The target is an NTF2 fold immunity protein domain-containing protein from Enterobacterales.

Target sequence: MTELSKAEKVLKEFIIQMNQWELKYYPLFRNEGMTAYKDAAKKELDDIYTLFCTKKERKQGRQVSLSCGEPPEYSPDEEVLSNELNKNKCVFITQQHTGFKNQYRYTLQFKNDEWRIDKKEWFDDKWKQAYL

Starting binder sequence: MSPELAKVMKRLLSAIKAGSSREAVMEIFMEINADELAEIIANMSPADQEGFKYYNRIHEFPFQEITKEKEEKGEPDAKNAAEILDVVVKFINS

Folding the sequences together gives this model.
């Protein structure tokens, strides 16, 4: 498996796990309220970030908000349009086919024998900061 | 719409498209009242209205929790937060 394929697998599996997290917790939050499941949802989401993302404090994004919906914001139909590998950095441009239908730019880093997602950007005339 | 309100609309749309947390978006909401939010929504393009509806649907539960906490703590902006929530809920169900 090439390094590019390994990095792409990390990104795609993250999207699948985030999709599955939203599918699990949306009906629980709706039926029983967020308070009842907040701690479990937070723990499971933190585990996803620990597995797939670089270790840094994130003050925005889903890890903080615990947002989920129907349909999920992360979807397995998100399409990789292009990729670029440069030593320890891999960049993917994707097309979201649901929600805002944004193009995203994901930057992954290779460190300690593994690829991890470091940041997400969205395109609006130029690349702007987004949040995982 | 005033130029000041147009700037708030632009910041709001940019924040939701970036995937900003509900807390960060709530800070923007607290710069305006419910009538101003209704005017912002009315001035959005159809595509931006759809995106705004989608963002608020997926963030509804955190938004409700923040609003409830403001009321329980007696924060001075709690009434405005509740009125903003009412506008948002009506829009996402329209």
């Amino acid at each position: 498996m090439t390094e590019l394929s390994k990095a792409e697998k990390v990104l795609k599996e993250f999207i699948i796990q985030m999709n599955q997290w939203e599918l699990k917790y949306y009906p629980l939050f709706r039926n029983e309220g967020m308070t009842a499941y907040k701690d479990a949802a937070k723990k499971e989401l933190d585990d996803i970030y620990t597995l797939f993302c670089t270790k840094k404090e994130r003050k925005q994004g889903r890890q903080v908000s615990l947002s989920c919906g129907e349909p999920p914001e992360y979807s397995p139909d998100e399409e990789v349009l292009s990729n670029e590998l440069n030593k320890n950095k891999c960049v993917f441009i994707t097309q979201q086919h649901t929600g805002f239908k944004n193009q995203y730019r994901y930057t992954l880093q290779f460190k300690n024998d593994e690829w991890r997602i470091d940041k997400k950007e969205w395109f609006d005339d130029k690349w702007k900061q987004a949040y995982l | 719409m005033s130029p000041e309100l147009a700037k708030v609309m632009k910041r709001l749309l940019s924040a939701i498209k970036a995937g900003s947390s509900r807390e960060a978006v709530m800070e923007i909401f607290m710069e305006i009242n419910a009538d101003e939010l209704a005017e912002i929504i009315a001035n959005m393009s159809p595509a931006d209205q759809e995106g705004f509806k989608y963002y608020n649907r997926i963030h509804e539960f955190p938004f409700q929790e923040i609003t409830k906490e403001k009321e329980e703590k007696g924060e001075p902006d709690a009434k405005n937060a509740a009125e903003i929530l009412d506008v948002v809920v009506k829009f996402i169900n329209s």

All structures and binding outcomes described here are computed predictions, and none has been tested experimentally.

The first design applies p.Phe61Ile to the starting binder, the initial reference. In binder helix 4, Phe61 rests against target Tyr26, Phe29, Arg30 and Met34. The mutation is predicted to be affinity-neutral, and the reference stands. Ile61 reaches only Arg30, while binder Arg22 gains a hydrogen bond to the backbone of target Ser65, which may offset the lost packing.

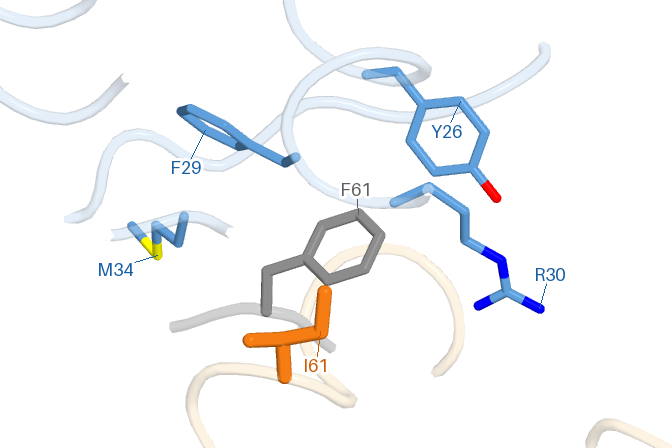
The p.Phe61Ile site, with the old side chain in gray, the new one in orange, and target Tyr26, Phe29, Arg30 and Met34 in blue. Only one of the repeated predictions is pictured each time, with dashes for its possible hydrogen bonds; the text follows the consensus of the predictions, so the two can differ.

The mutation p.Ala18Leu alters a helix 1 alanine that contacts target Trp122 and Tyr131 and shares a backbone hydrogen bond with the latter. Once it is introduced, predicted binding becomes far weaker, and it is dropped. No reliable bound arrangement emerges, so crowding of the aromatic rings by the branched leucine is only a conjecture.

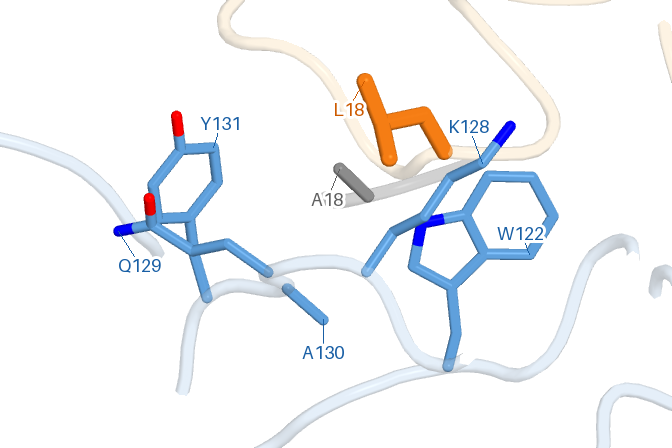
Binder p.Ala18Leu beside target Trp122 and Lys128 through Tyr131.

In helix 2, p.Arg22Ala shortens an arginine that only grazes target Ser65. The predicted verdict is an improved binder, which becomes the reference. Ala22 is equally peripheral, but binder Ser21 gains a hydrogen bond to target Gln60, and binder Pro62 now meets Ser65. Removing a long, flexible side chain may let the surrounding surfaces settle together.

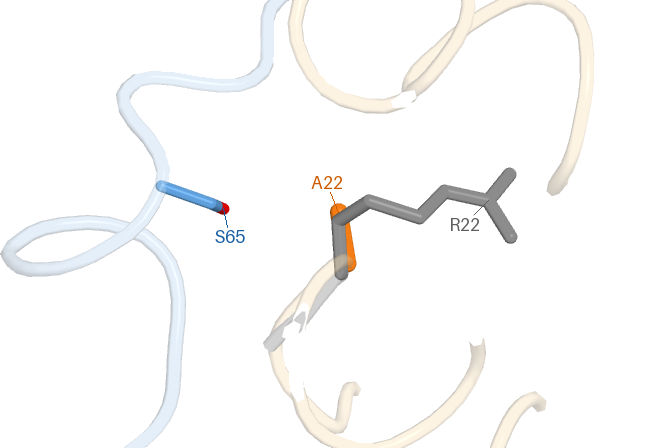
Binder p.Arg22Ala beside target Ser65.

The next design carries p.Ala18Met, at the alanine lying against target Trp122 and Tyr131. Its predicted binding is comparable to that of the reference, which is retained. Met18 preserves both contacts and the backbone bond and adds target Ala130, while binder Tyr54 bonds to the backbone of target Pro71. An unbranched, flexible chain may fit where leucine does not, so size alone seems not to be the limit.

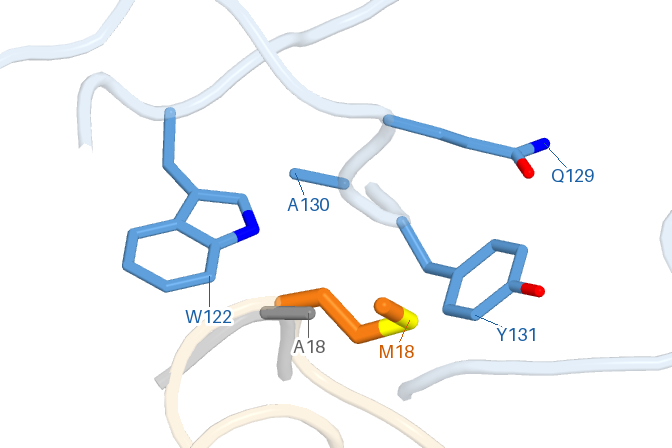
Binder p.Ala18Met with target Trp122, Gln129, Ala130 and Tyr131.

The pair p.Ala18Tyr + p.Tyr54Gln changes the same alanine and a helix 4 tyrosine that bonds to the backbone of target Pro72 and Glu73 and contacts Glu73 and Gly99. Following these mutations, the modelled complex is less stable, and neither is kept. Tyr18 adds a hydrogen bond to target Gln129, and Gln54 bonds to the Pro72 and Gly99 backbone but leaves Glu73. Binder Lys17 loses its bond to target Asn102, and binder Phe61 and Pro62 lose target Met34. These scattered losses suggest a shifted binder, for which either mutation could be responsible.

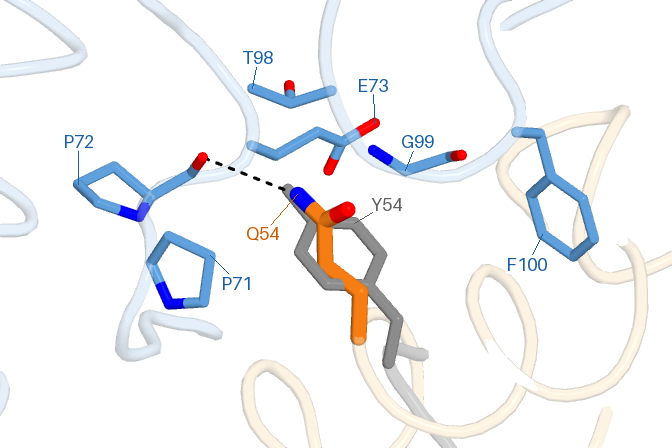
Binder p.Tyr54Gln among target Pro71 through Glu73 and Thr98 through Phe100.

In helix 4, p.Pro62Trp replaces a proline touching target Met34, Ser65 and Ser67. The change is computed to be affinity-neutral and is not adopted. Trp62 spreads over target Phe29, Met34, Leu66, Ser67 and Cys68, but binder Ile58 loses its backbone bond with Cys68, and binder Phe61 leaves target Tyr26. The large ring appears to gain packing at its neighbours' expense.

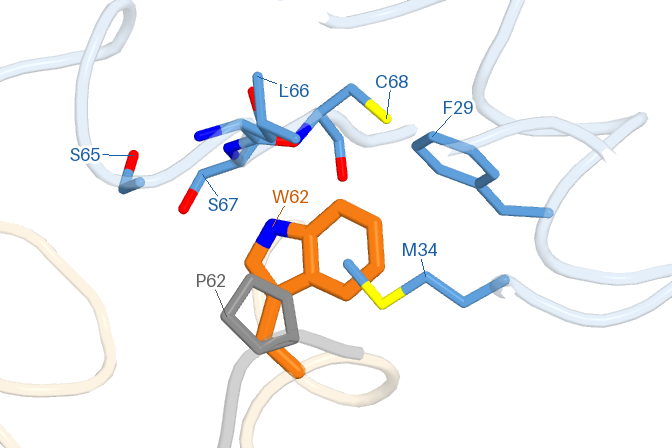
Binder p.Pro62Trp with target Phe29, Met34 and Ser65 through Cys68.

With p.Pro62Asn, a small polar residue takes that proline's place against target Met34, Ser65 and Ser67. The binder is predicted to be neither tighter nor weaker, leaving the reference unchanged. Asn62 hydrogen-bonds to Ser67, binder Phe61 trades target Arg30 for Cys68, and binder Ala18 loses packing against target Tyr131. Position 62 thus seems to accept quite different chemistries.

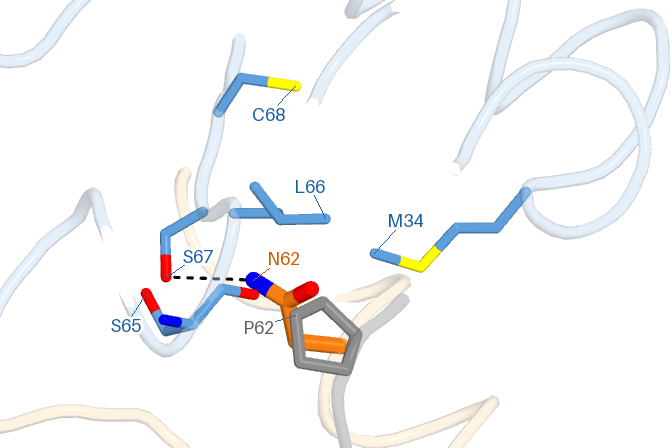
Binder p.Pro62Asn with target Met34 and Ser65 through Cys68.

The mutation p.Gly51Val adds a side chain where helix 4 scarcely reaches target Phe100. The prediction is an equivalent binder, and glycine stays. Binder Val51, Tyr54 and Ile58 all engage Phe100, while binder Ile16 and Lys17 release it. Hydrophobic contact with the ring apparently passes from helix 1 to helix 4 without net benefit.

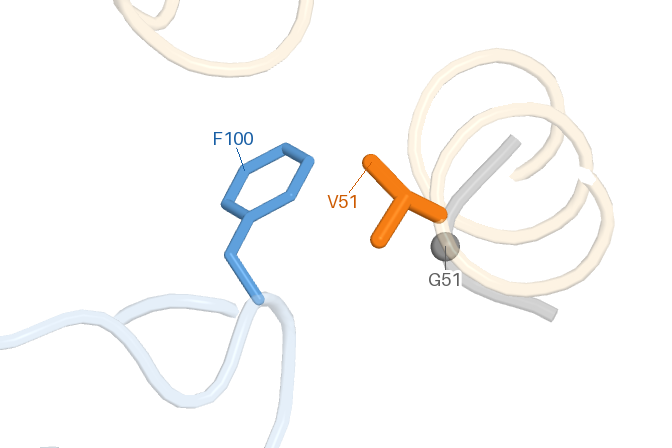
Binder p.Gly51Val beside target Phe100.

In helix 1, p.Ile16Ala trims an isoleucine that leans on target Phe100. This design is predicted to bind far more strongly than the reference and replaces it. Ala16 still touches the ring, now joined by binder Leu13. The backbone of binder Ala22 and the side chain of binder Glu23 bond to target Ser65, although binder Phe61 loses target Met34. The bulkier isoleucine probably hindered a close approach.

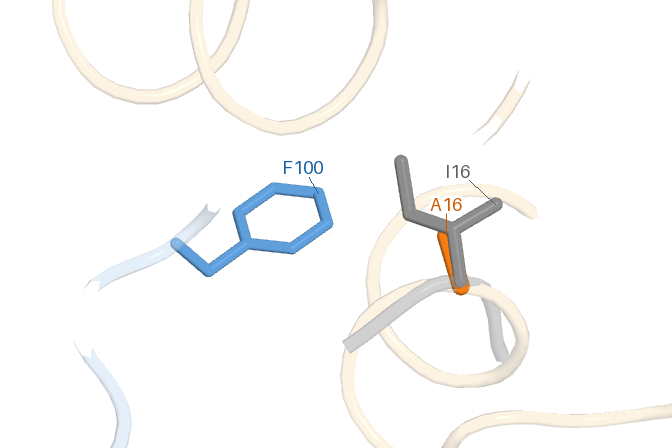
Binder p.Ile16Ala beside target Phe100.

The design p.Ser20Asn + p.His59Leu alters a loop serine against target Tyr131 and a helix 4 histidine that contacts and hydrogen-bonds to target Ser67. The resulting complex is predicted to be less stable, and both mutations are discarded. Asn20 keeps Tyr131 and adds a bond to target Gln60. Leu59 touches Ser67 without bonding, and binder Pro62 loses that serine. Depriving its hydroxyl of a polar partner is a plausible cost, but the two effects are not separated.

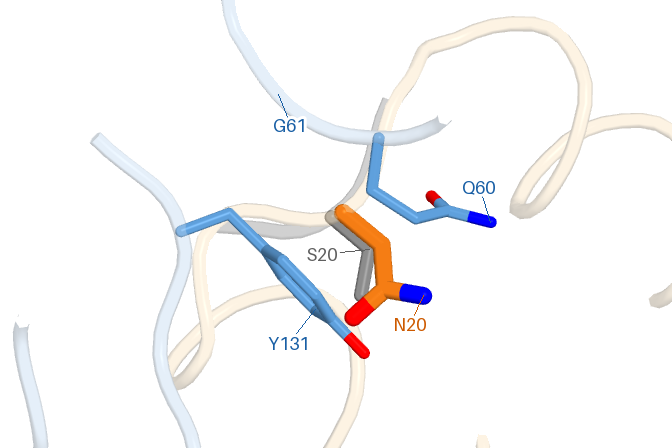
Binder p.Ser20Asn with target Gln60, Gly61 and Tyr131.

In helix 4, p.Phe52Arg replaces a ring lying against target Phe100. The mutation is predicted to be strongly affinity-reducing and is not kept. The binder cannot be placed with confidence, leaving its contacts unknown. A charged group may be poorly accommodated in this nonpolar environment.

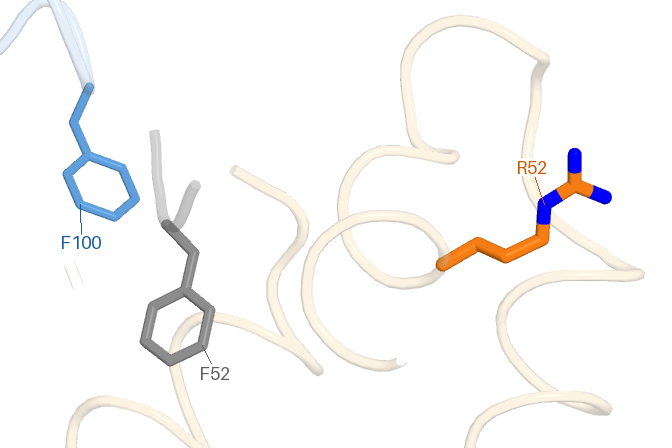
Binder p.Phe52Arg, overlaid on the reference pose, beside target Phe100.

The pair p.Glu23Asp + p.Tyr54His changes a helix 2 glutamate bonded to target Ser65 and the helix 4 tyrosine. That tyrosine now bonds to the backbone of target Pro71, Pro72 and Glu73 and contacts Pro71, Glu73, Thr98 and Gly99. With both introduced, predicted binding is tighter, and this design becomes the reference. Asp23 has no persistent target contact, while His54 keeps the Pro71 bond and touches Pro71 and Gly99. Binder Ile58 exchanges target Gly69 for Ser67. The sparser contacts do not explain the gain, and neither mutation can be credited alone.

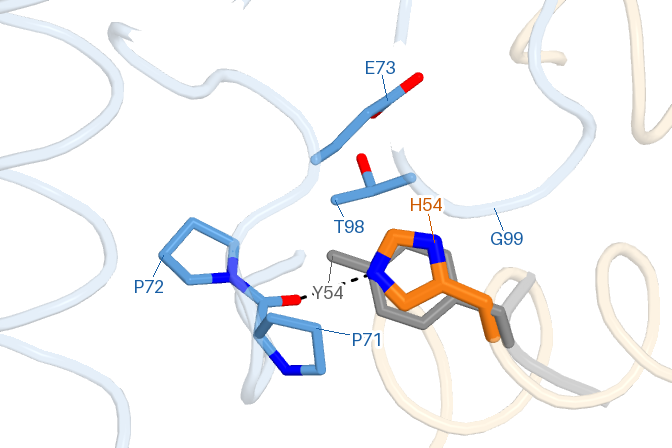
Binder p.Tyr54His with target Pro71, Pro72, Glu73, Thr98 and Gly99.

In helix 1, p.Leu13Ile reshapes a side chain in contact with target Phe100. The computed result is an equivalent binder, so leucine remains. Ile13 only brushes the ring, suggesting that this contact contributes little.

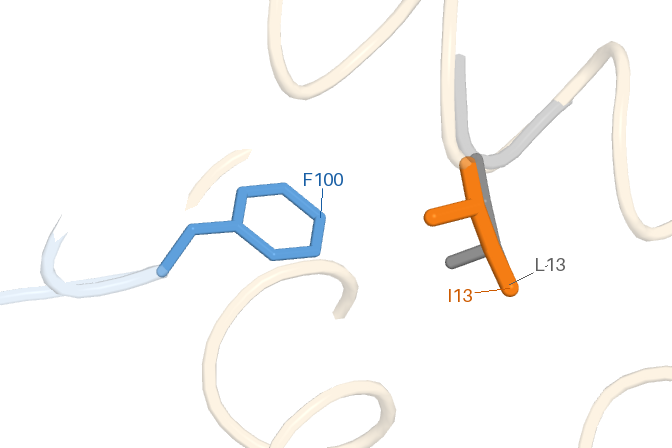
Binder p.Leu13Ile beside target Phe100.

The next design is p.Ser21Thr + p.Ile58Gln. Binder loop residue Ser21 touches target Val64 and bonds through its backbone to Gln60. In helix 4, Ile58 contacts target Ser67, Cys68 and Glu73 and pairs with the Cys68 backbone. Expected binding is comparable to that of the reference, which stands. Both backbone bonds persist, and new hydrogen bonds join Thr21 to Gln60, Gln58 to target Glu22, Arg62 and the Pro71 backbone, and binder His54 to Glu73. Binder Pro62 loses target Ser65 and Ser67. That loss and the cost of stripping water from polar groups may cancel the gains.

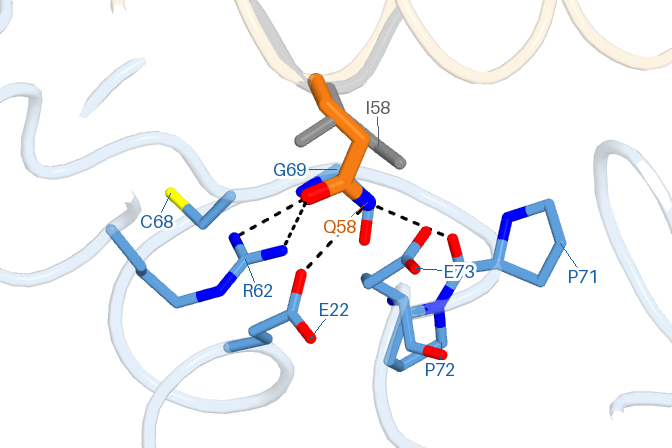
Binder p.Ile58Gln with target residues including Glu22, Arg62, Cys68, Pro71 and Glu73.

The pair p.Lys17Leu + p.Ile58Val alters the same isoleucine and a helix 1 lysine that lies on target Phe100 and Trp122 and bonds through its backbone to Asn102. Following these mutations, the modelled complex is far less stable, and neither is retained. Leu17 keeps both rings but loses the bond, whereas Val58 keeps its Cys68 bond and swaps target Glu73 for Gly69. Binder Ser21, Phe52 and Pro62 lose target Val64, Phe100 and Ser65, respectively. Branching at position 17 may unseat helix 1, although Val58 could also contribute.

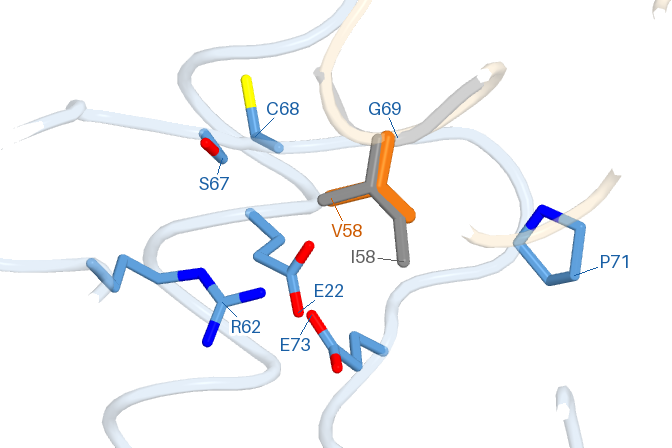
Binder p.Ile58Val with target residues including Ser67, Cys68, Gly69 and Glu73.

The mutation p.Phe52Ala removes the helix 4 ring that meets target Phe100. It is predicted to be affinity-neutral and is not carried forward. Ala52 hardly reaches Phe100, so the ring appears dispensable. The earlier arginine result therefore more likely reflects charge or length than lost aromatic packing.

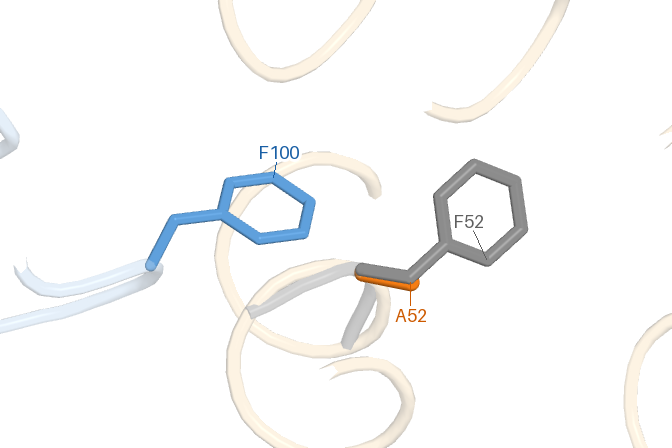
Binder p.Phe52Ala beside target Phe100.

The design p.Lys17Val + p.Ala18Leu changes adjacent helix 1 residues that together cover target Phe100, Trp122 and Tyr131 and make backbone bonds to Asn102 and Tyr131. Once both are introduced, predicted binding is far weaker, and the reference stands. Val17 keeps its packing but loses the Asn102 bond, while Leu18 retains the alanine's contacts and adds target Gln129. Among several shifts in helix 4, binder Phe52 leaves Phe100 and binder Ile58 leaves target Ser67. Leu18 was already unfavourable alone and may account for much of the decline, leaving the share of Val17 uncertain.

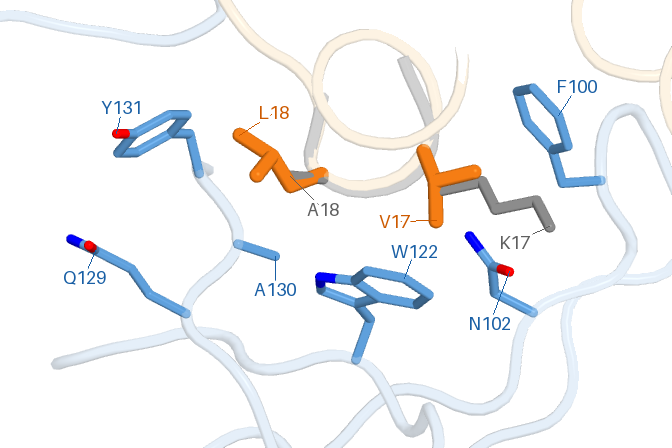
Binder p.Lys17Val + p.Ala18Leu with target Phe100, Asn102, Trp122 and Gln129 through Tyr131.

The best design overall carries p.Ile16Ala + p.Arg22Ala + p.Glu23Asp + p.Tyr54His. Its interface is modelled with confidence, and its predicted binding is far better than that of the starting binder.

Final binder sequence: MSPELAKVMKRLLSAAKAGSSADAVMEIFMEINADELAEIIANMSPADQEGFKHYNRIHEFPFQEITKEKEEKGEPDAKNAAEILDVVVKFINS

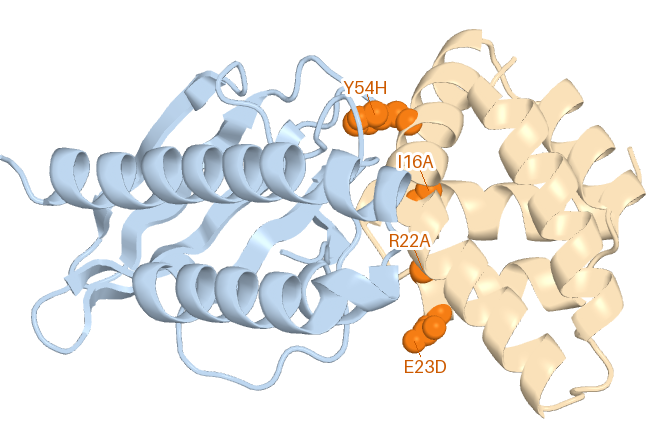
The final complex, with the target in pale blue, the binder in pale orange and the side chains that differ from the start as orange spheres.

The predictions favor a binder that seats helix 1 closely against target Phe100, Trp122 and Tyr131. This means a small residue at binder position 16, lysine at 17 with its backbone bond to target Asn102, and alanine or flexible methionine at 18. Alanine is also preferred to arginine at 22, next to the backbone bond from binder Ser21 to target Gln60.

Along helix 4, the favored arrangement has His54 bonded to the target Pro71 backbone (assessed only together with binder Asp23), the backbone of position 58 paired with target Cys68, and a hydrogen-bonding side chain at 59 for target Ser67. Binder Phe61 covers target Tyr26, Phe29 and Arg30, and binder Glu50 and Glu65, neither of them varied, form salt bridges with target Lys101 and Lys38. Positions 13, 51, 61 and 62 tolerate the substitutions tried, and extra contacts alone do not ensure better predicted binding. The predictions disfavor leucine at 18 and arginine at 52 and, on the less direct evidence of paired mutations, branched replacements for Lys17, Asn20 with Leu59, and Tyr18 with Gln54.